The target is a toxin of the BrnT family, from a bacterial toxin–antitoxin system. Its binding site spans helices rich in lysine and arginine, strands bearing hydrophobic side chains, and a neighbouring loop.

Target sequence: MQLYEVIWKDRFIDKIEAKHGVSTDEVEEILFSKPHVRRAQKGHVRGEDLYAAYGRTGGGRYLIVFFIRKEQAAALPISTRDMTDSERKVYERQAEAG

The starting design, a 91-residue minibinder: MIRASDFASVPASVRIRSKEDLARRFQLLIDAAKRSGPSPEDLAELERVEREGAEARAEASSAEDLFEALLAIIDDDALPEVFYGSVRIVQ

The predicted pose of the binder on its target:
Amino acid sequence: MQLYEVIWKDRFIDKIEAKHGVSTDEVEEILFSKPHVRRAQKGHVRGEDLYAAYGRTGGGRYLIVFFIRKEQAAALPISTRDMTDSERKVYERQAEAG
Amino acid sequence: MIRASDFASVPASVRIRSKEDLARRFQLLIDAAKRSGPSPEDLAELERVEREGAEARAEASSAEDLFEALLAIIDDDALPEVFYGSVRIVQ
Repeated sequence: MQLYEVIWKDRFIDKIEAKHGVSTDEVEEILFSKPHVRRAQKGHVRGEDLYAAYGRTGGGRYLIVFFIRKEQAAALPISTRDMTDSERKVYERQAEAG
Repeated sequence: MIRASDFASVPASVRIRSKEDLARRFQLLIDAAKRSGPSPEDLAELERVEREGAEARAEASSAEDLFEALLAIIDDDALPEVFYGSVRIVQ
């Protein structure tokens, strides 16, 4: 998946920052640094499925960014979380193989 | 921790025509999560989400407006993904 833009809405910025102290810069870093992406759920609007992007920040945090795909390959992030230990280990094996 | 498997007894997807339908669906998911035997911390989070969701229902102008508000209220790692996939808002 190739993304060209990130769309932010204040209610989601506020949630993401409050939850784990994750900044919009960290989210964008992950989304534009070739994350491992899976489709998490089909959306209620055509072309607006929910995706999960797995990545590591420059500060060493292992995060999953949940985003809704929008038109023109834009992403609307709605949530983040830290990877579990299991997820991090799978992610690291995939990164080492590449 | 609240997991997608905690919602196995809830229908996978439901068509929603009103904010009242969406609120009912949201409450169903909260009730299922409460039945899963959550920790005291997870139960407190579910209760916060339930309270804030009721406030959002009162303020929302449409099902779509409520849907975005509920997505923003949910702080549990698994619940946003399950909730997002569980509704289809129709006109």

All structures and effects of substitutions here are computed, not measured. Each design is made from the best one so far, called the template, and compared with it.

At the start, the binder's third helix sets Glu68 against target Lys9 and Arg11, and Leu71 and Ala72 against target Phe12. From its fourth helix, Tyr84 rests on target Gly43, Leu50 and Ile68 and hydrogen-bonds to the backbone of target Glu48.

In the first design, p.Phe67Ser/p.Ala72Leu/p.Glu81Asn is predicted to render the binder far less sticky. In the template, Phe67 leans on target His44, Ala72 fits against target Arg11 and Phe12, and Glu81 pairs with target Arg38. The variant has no reliable placement, so lost packing, crowding and lost charge all remain possible causes.

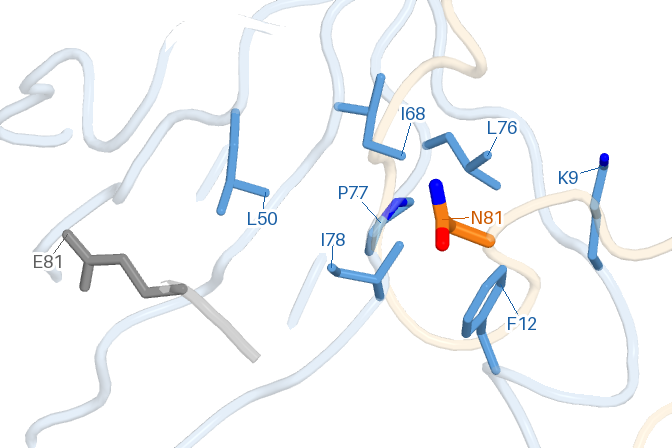
The p.Glu81Asn substitution, overlaid on the template's pose, with the old side chain gray, the new one orange, and target residues including Phe12, Leu50 and Ile68 blue. The close-ups each come from a single predicted structure, whose polar contacts are dashed; the discussion ignores those that don't recur across predictions.

The computed ranking places p.Glu64Lys level with the template, which stays. In the third helix, Glu64 hydrogen-bonds to target His44, while lysine finds no lasting partner. New hydrogen bonds from binder Asp76 to target His20 and Ser79 may compensate.

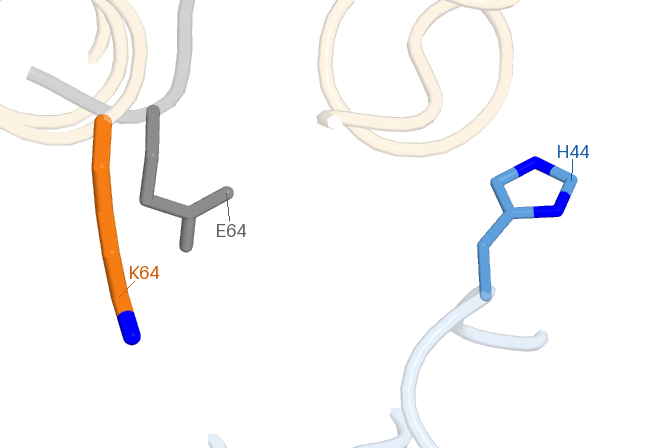
The p.Glu64Lys substitution beside target His44.

If p.Glu64Lys/p.Ile74Lys/p.Tyr84Phe is introduced, binding is expected to weaken sharply, and the docking becomes uncertain. Lys64 is tolerated alone, so suspicion falls on the others. Binder Ile74, a loop residue, hydrogen-bonds through its backbone to target Lys15, which might repel a lysine. Phe84 lacks the hydroxyl that reaches target Glu48.

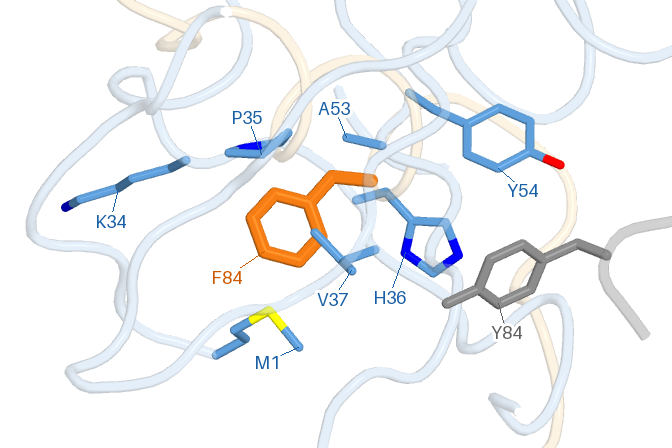
The p.Tyr84Phe substitution, overlaid on the template's pose, with target His36, Val37 and Tyr54.

Once p.Glu68Tyr/p.Asp77Lys/p.Arg88Lys is made, the modelled interaction is roughly preserved, and the template is unchanged. Binder Tyr68 trades salt bridges for packing against target Lys9, Phe12, Ile68 and Leu76, plus a hydrogen bond to target Lys70. Binder position 77 loses its salt bridge to target Lys19, while position 88 still grazes target His44. Aromatic packing may offset the lost charge pairs.

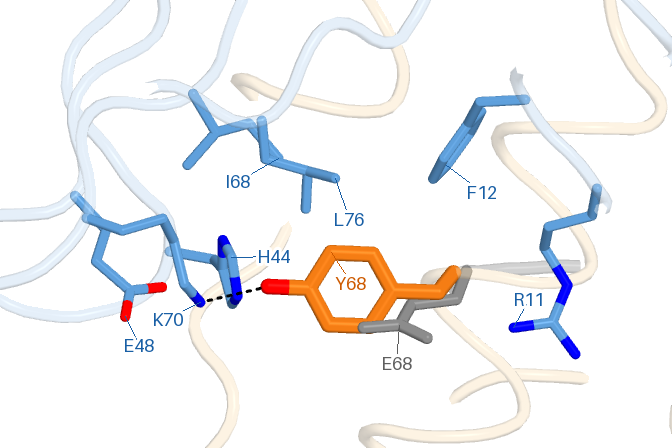
The p.Glu68Tyr substitution among target Phe12, Ile68, Lys70 and Leu76.

Predicted affinity following p.Glu64Pro/p.Asp75Glu/p.Ile89Val decreases greatly. Binder Glu64 and Ile89 both contact target His44 in the template, and Asp75 lies against target Lys19. Proline could disturb the third helix and glutamate could overreach from the loop, but without a trustworthy complex the cause is unresolved.

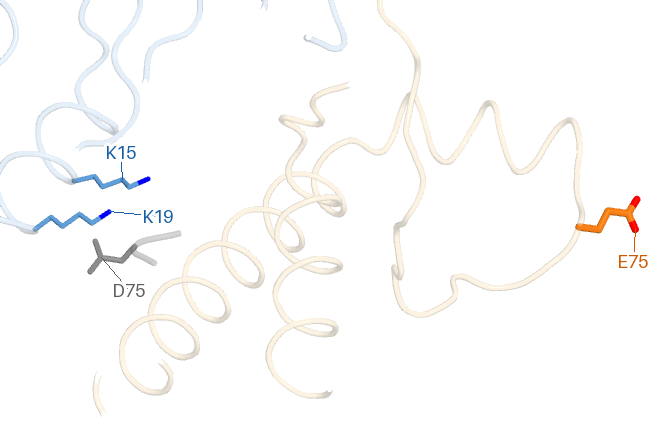
The p.Asp75Glu substitution, overlaid on the template's pose, with target Lys15 and Lys19.

In the next design, p.Arg57Glu leaves the binder about as sticky as before in the prediction, and is not kept. Neither side chain at this second-helix position holds on to the target, which probably explains why reversing the charge matters so little.

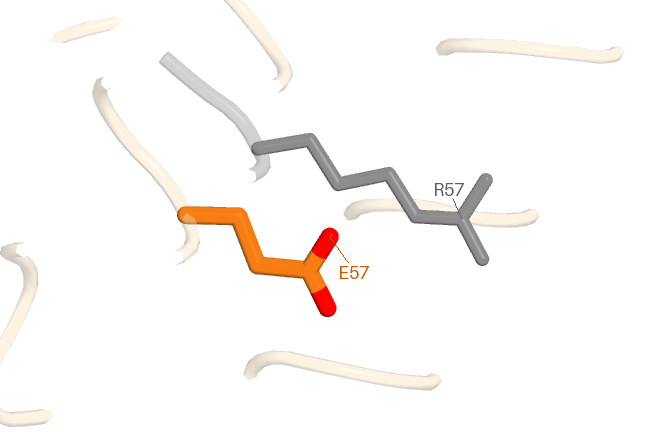
The p.Arg57Glu substitution, with no target residue close enough to draw.

The prediction places p.Ser36Asn/p.Glu81Gln/p.Arg88Asn above the template, and all three substitutions are carried forward. Binder position 81 leaves target Arg38 and Ala40 to lie against target Gln41. In the binder's second strand, Asn88 settles onto target His44, which arginine only skimmed, while Asn36 makes no lasting contact. Neutral amides may suit this edge of the site, though no single substitution can take the credit.

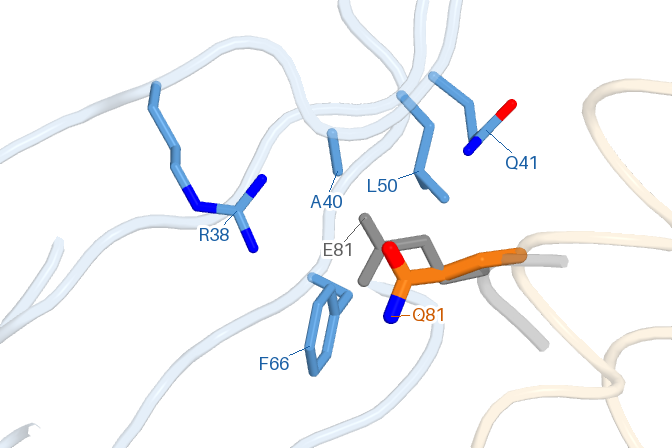
The p.Glu81Gln substitution with target Arg38, Ala40 and Gln41.

If p.Asp75Asn is introduced, predicted binding weakens drastically, leaving no dependable docking. In the new template, this loop aspartate rests on target Lys19 and hydrogen-bonds to target His20. Asparagine is nearly the same shape but is neutral and swaps a hydrogen-bond acceptor for a donor. That suggests the carboxylate matters beside this basic patch.

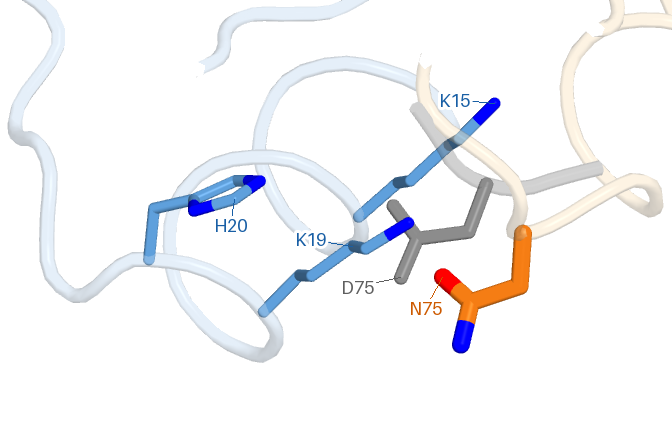
The p.Asp75Asn substitution with target Lys15, Lys19 and His20.

Once p.Asp65Gln/p.Gln81Lys/p.Gly85Asp is made, the computed interaction is undermined. Binder position 65, in the third helix, loses its salt bridge to target Arg11. In the fourth helix, Lys81 only brushes target Gln41, although Asp85 now presses against it. The new packing apparently fails to repay the losses, which include the bond from binder Asp75 to target His20.

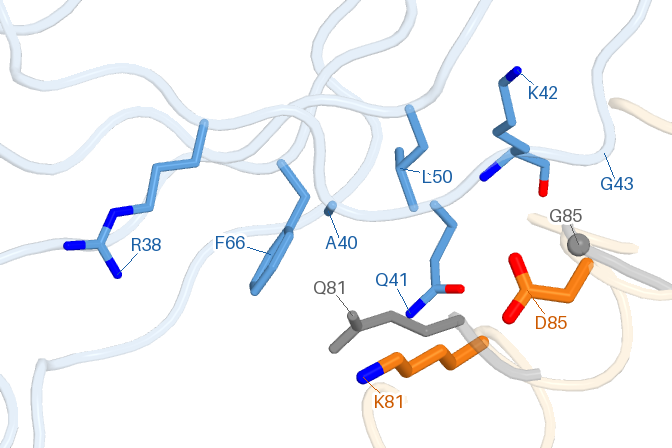
The p.Gln81Lys/p.Gly85Asp substitutions with target Arg38, Gln41 and Lys42.

Modelled affinity following p.Asp65Trp/p.Ala69Phe/p.Ala72Glu falls steeply, and no convincing complex emerges. All three positions face target Arg11 from the binder's third helix. Tryptophan removes a salt bridge, and two alanines give way to much larger groups, so crowding is a plausible explanation.

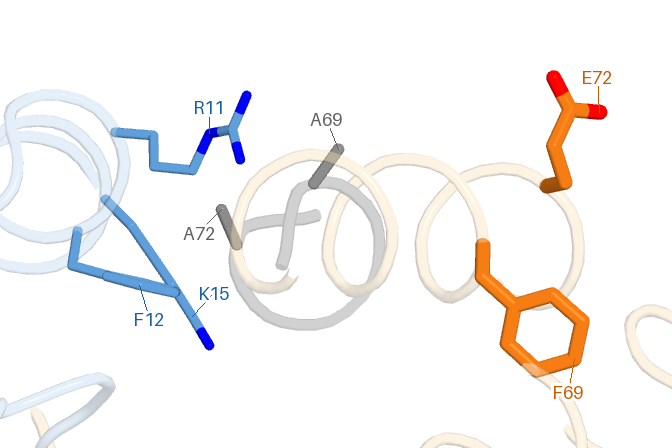
The p.Ala69Phe/p.Ala72Glu substitutions, overlaid on the template's pose, with target Arg11, Phe12 and Lys15.

In the following design, p.Gly53Ala/p.Pro80Leu/p.Gly85Ser is predicted to make the binder far stickier, and this becomes the template. In the fourth helix, Leu80 reaches target Ile78, where proline had no stable contact. Gly85 only skimmed the target, but Ser85 packs against and hydrogen-bonds to target Gln41 and adds a backbone hydrogen bond with target His44. Ala53, in the second helix, stays off the interface. Replacing glycine and proline may also steady the helices, though the contributions cannot be separated.

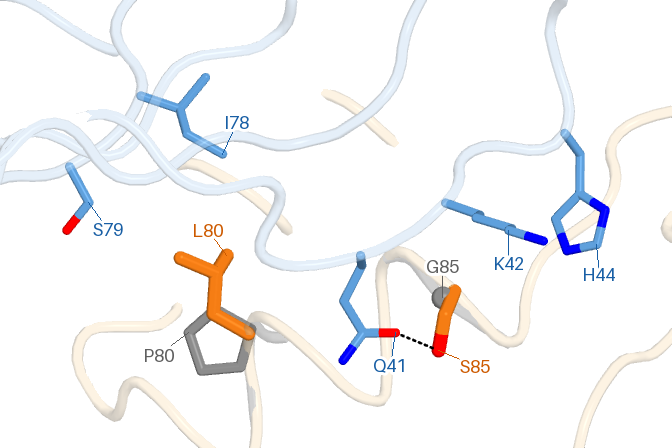
The p.Pro80Leu/p.Gly85Ser substitutions with target Gln41, His44 and Ile78.

The computed ranking puts p.Tyr84Ala below the template. Alanine still touches target Leu50, but gives up target Gly43 and Ile68 and the hydrogen bond to target Glu48. This single substitution shows that the tyrosine contributes, probably because its ring covers a hydrophobic patch while its hydroxyl meets the backbone.

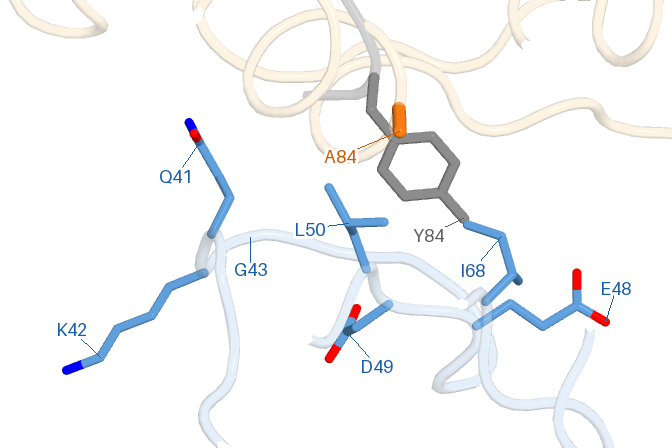
The p.Tyr84Ala substitution with target Gly43, Glu48, Leu50 and Ile68.

If p.Asp65Gln/p.Glu68Gln/p.Ile74Gln is introduced, binding is expected to weaken severely, and the binder cannot be placed with confidence. In the template, Asp65 and Glu68 both pair with target Arg11, and Glu68 also with target Lys9. Glutamine cannot form these salt bridges. That is a likely cost, though replacing binder Ile74 could also unsettle its backbone bond to target Lys15.

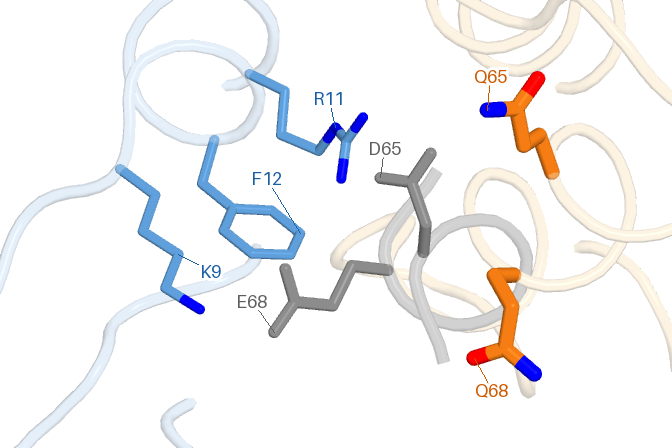
The p.Asp65Gln/p.Glu68Gln substitutions, overlaid on the template's pose, with target Lys9, Arg11 and Phe12.

Once p.Arg25His is made, the predicted interaction is strengthened, and His25 joins the template. Neither residue at this first-helix position has a persistent target contact, and elsewhere binder Glu68 merely stops packing against target Arg11. The contacts do not explain the gain.

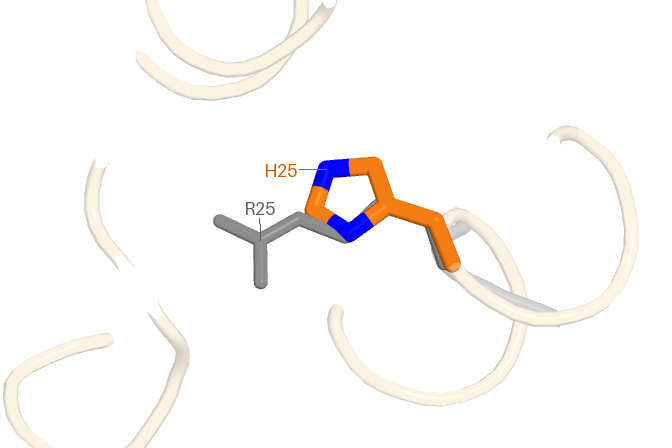
The p.Arg25His substitution, with no target residue near enough to show.

Computed affinity following p.Glu68Asp/p.Tyr84Ile/p.Ser86Gln decreases greatly. The shorter binder Asp68 keeps a salt bridge to target Lys9 but loses the one to target Arg11. Ile84, like alanine before it, retains only target Leu50, and position 86 still hardly meets target His44. Loosening two anchors together may account for the size of the drop.

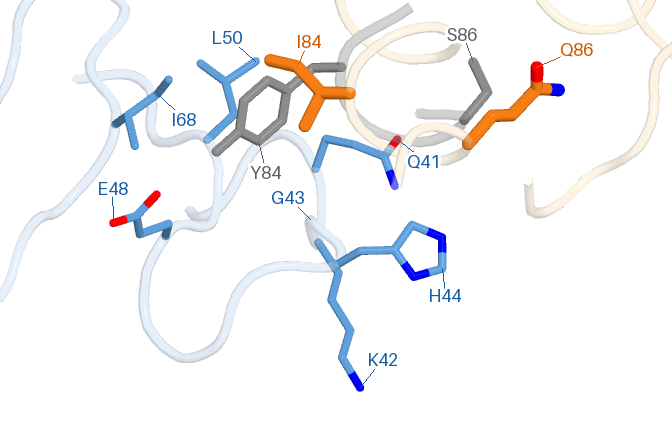
The p.Tyr84Ile/p.Ser86Gln substitutions with target His44, Glu48, Leu50 and Ile68.

In another design, p.Asp77Gly/p.Ser85Thr/p.Asn88Met renders the modelled binder much less sticky. Binder Asp77 now lies against target Phe66 and pairs with target Arg81, and glycine abandons both. Thr85 stays against target Gln41 but loses serine's hydrogen bond to it, while Met88 keeps the contact with target His44. Either loss could matter, as could glycine's flexibility in the fourth helix.

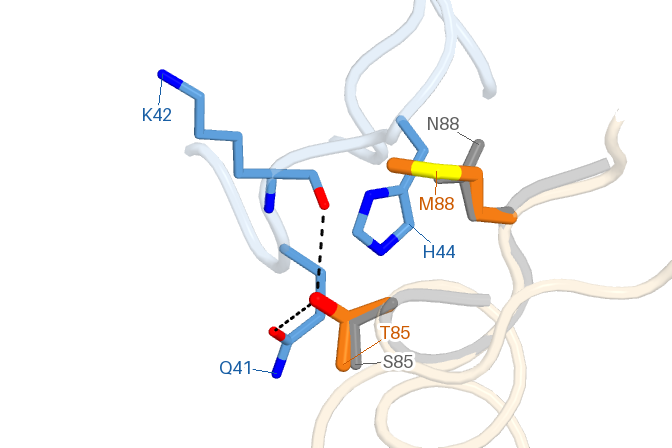
The p.Ser85Thr/p.Asn88Met substitutions with target Gln41, Lys42 and His44.

The prediction ranks p.Gln81Met level with the template, so glutamine stays. Methionine rests on target Gln41 just as glutamine does, suggesting that the amide is dispensable. Elsewhere, binder Leu80 gains contact with target Leu50 while Ser85 loses its hydrogen bond to target Gln41, perhaps an even trade.

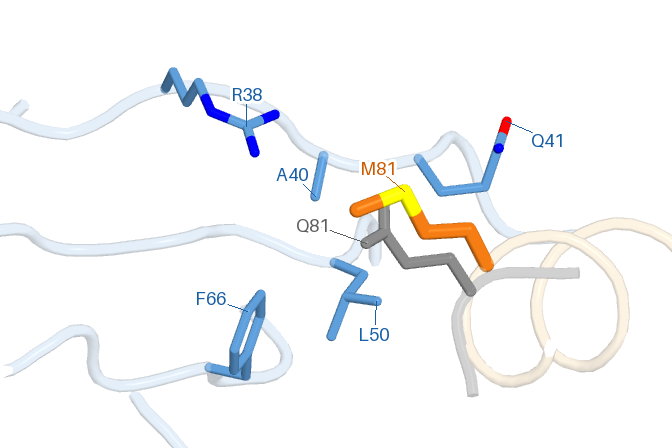
The p.Gln81Met substitution with target Gln41, Leu50 and Phe66.

If p.Ala69Met/p.Leu71Ile/p.Ile73Arg is introduced into the third helix, predicted binding weakens sharply. Met69 only grazes target Arg11, where alanine sat closely, and Arg73 loses a faint contact with target Lys19. Ile71 keeps leucine's contacts with target Phe12 and Lys15 and adds target Ile78. These small shifts hardly explain the result, though an arginine near target lysines or a β-branched residue in the helix might be unfavorable.

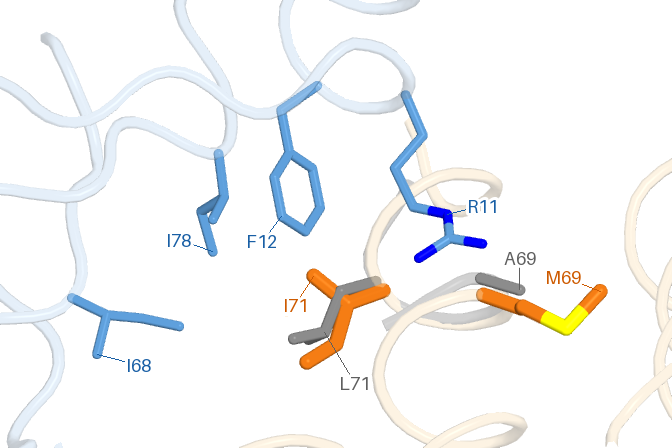
The p.Ala69Met/p.Leu71Ile substitutions with target Arg11, Phe12 and Ile78.

Once p.Ala72Arg/p.Asp75Ser/p.Asp77Glu is made, the modelled interaction is undermined. Binder Arg72 still lies against target Arg11 and Phe12, and Glu77 keeps the salt bridge to target Arg81. Ser75 replaces an aspartate that, in this template, only brushes target Lys15, Lys19 and His20. Binder Glu68 also loses its salt bridge to target Arg11. A less negative binder surface may suit this basic region less well.

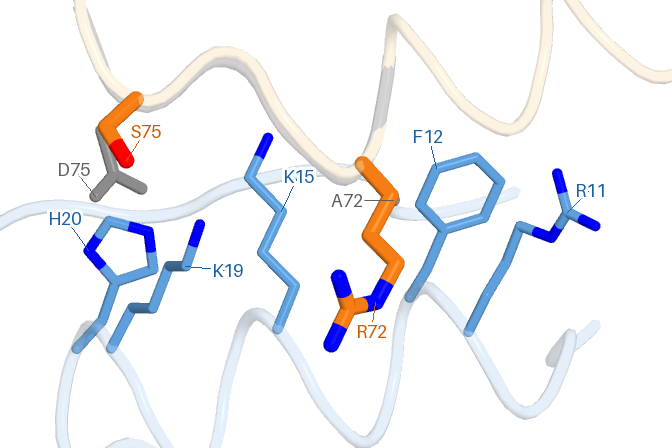
The p.Ala72Arg/p.Asp75Ser substitutions with target Arg11, Phe12, Lys15 and Lys19.

The best design overall carries p.Arg25His/p.Ser36Asn/p.Gly53Ala/p.Pro80Leu/p.Glu81Gln/p.Gly85Ser/p.Arg88Asn. It is predicted to bind far better than the starting design, with a confidently modelled interface.

Its sequence: MIRASDFASVPASVRIRSKEDLARHFQLLIDAAKRNGPSPEDLAELERVEREAAEARAEASSAEDLFEALLAIIDDDALLQVFYSSVNIVQ

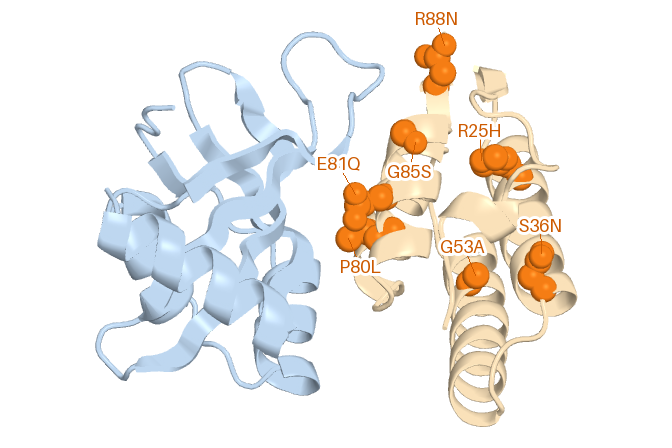
The whole final complex, with the target pale blue, the binder pale orange, and side chains that differ from the start as orange spheres.

Against this target, the predictions favor acidic binder residues facing the basic ones: Asp65 and Glu68 toward target Arg11 and Lys9, Asp75 near target Lys19, and Asp77 at target Arg81. Only Asp75 is tested alone, and a design with Tyr68 and Lys77 holds level, so packing may sometimes stand in for charge. Around target Arg11 and Phe12, they favor binder Leu71 flanked by small residues at 69 and 72, although that evidence comes from combined substitutions.

Over the target's strands and loop, the predictions favor binder Tyr84, with its ring on target Leu50 and Ile68 and its hydroxyl at the Glu48 backbone. The best design supports it with hydrophobic Leu80 on target Ile78, small, polar Ser85 at target Gln41 and His44, and Asn88 on that same histidine. An uncharged glutamine or methionine serves at binder position 81. The changes to avoid, on these predictions, are replacing Tyr84 with a smaller aliphatic residue, neutralizing Asp75, stripping several acids at once, and crowding the helix face that meets target Arg11.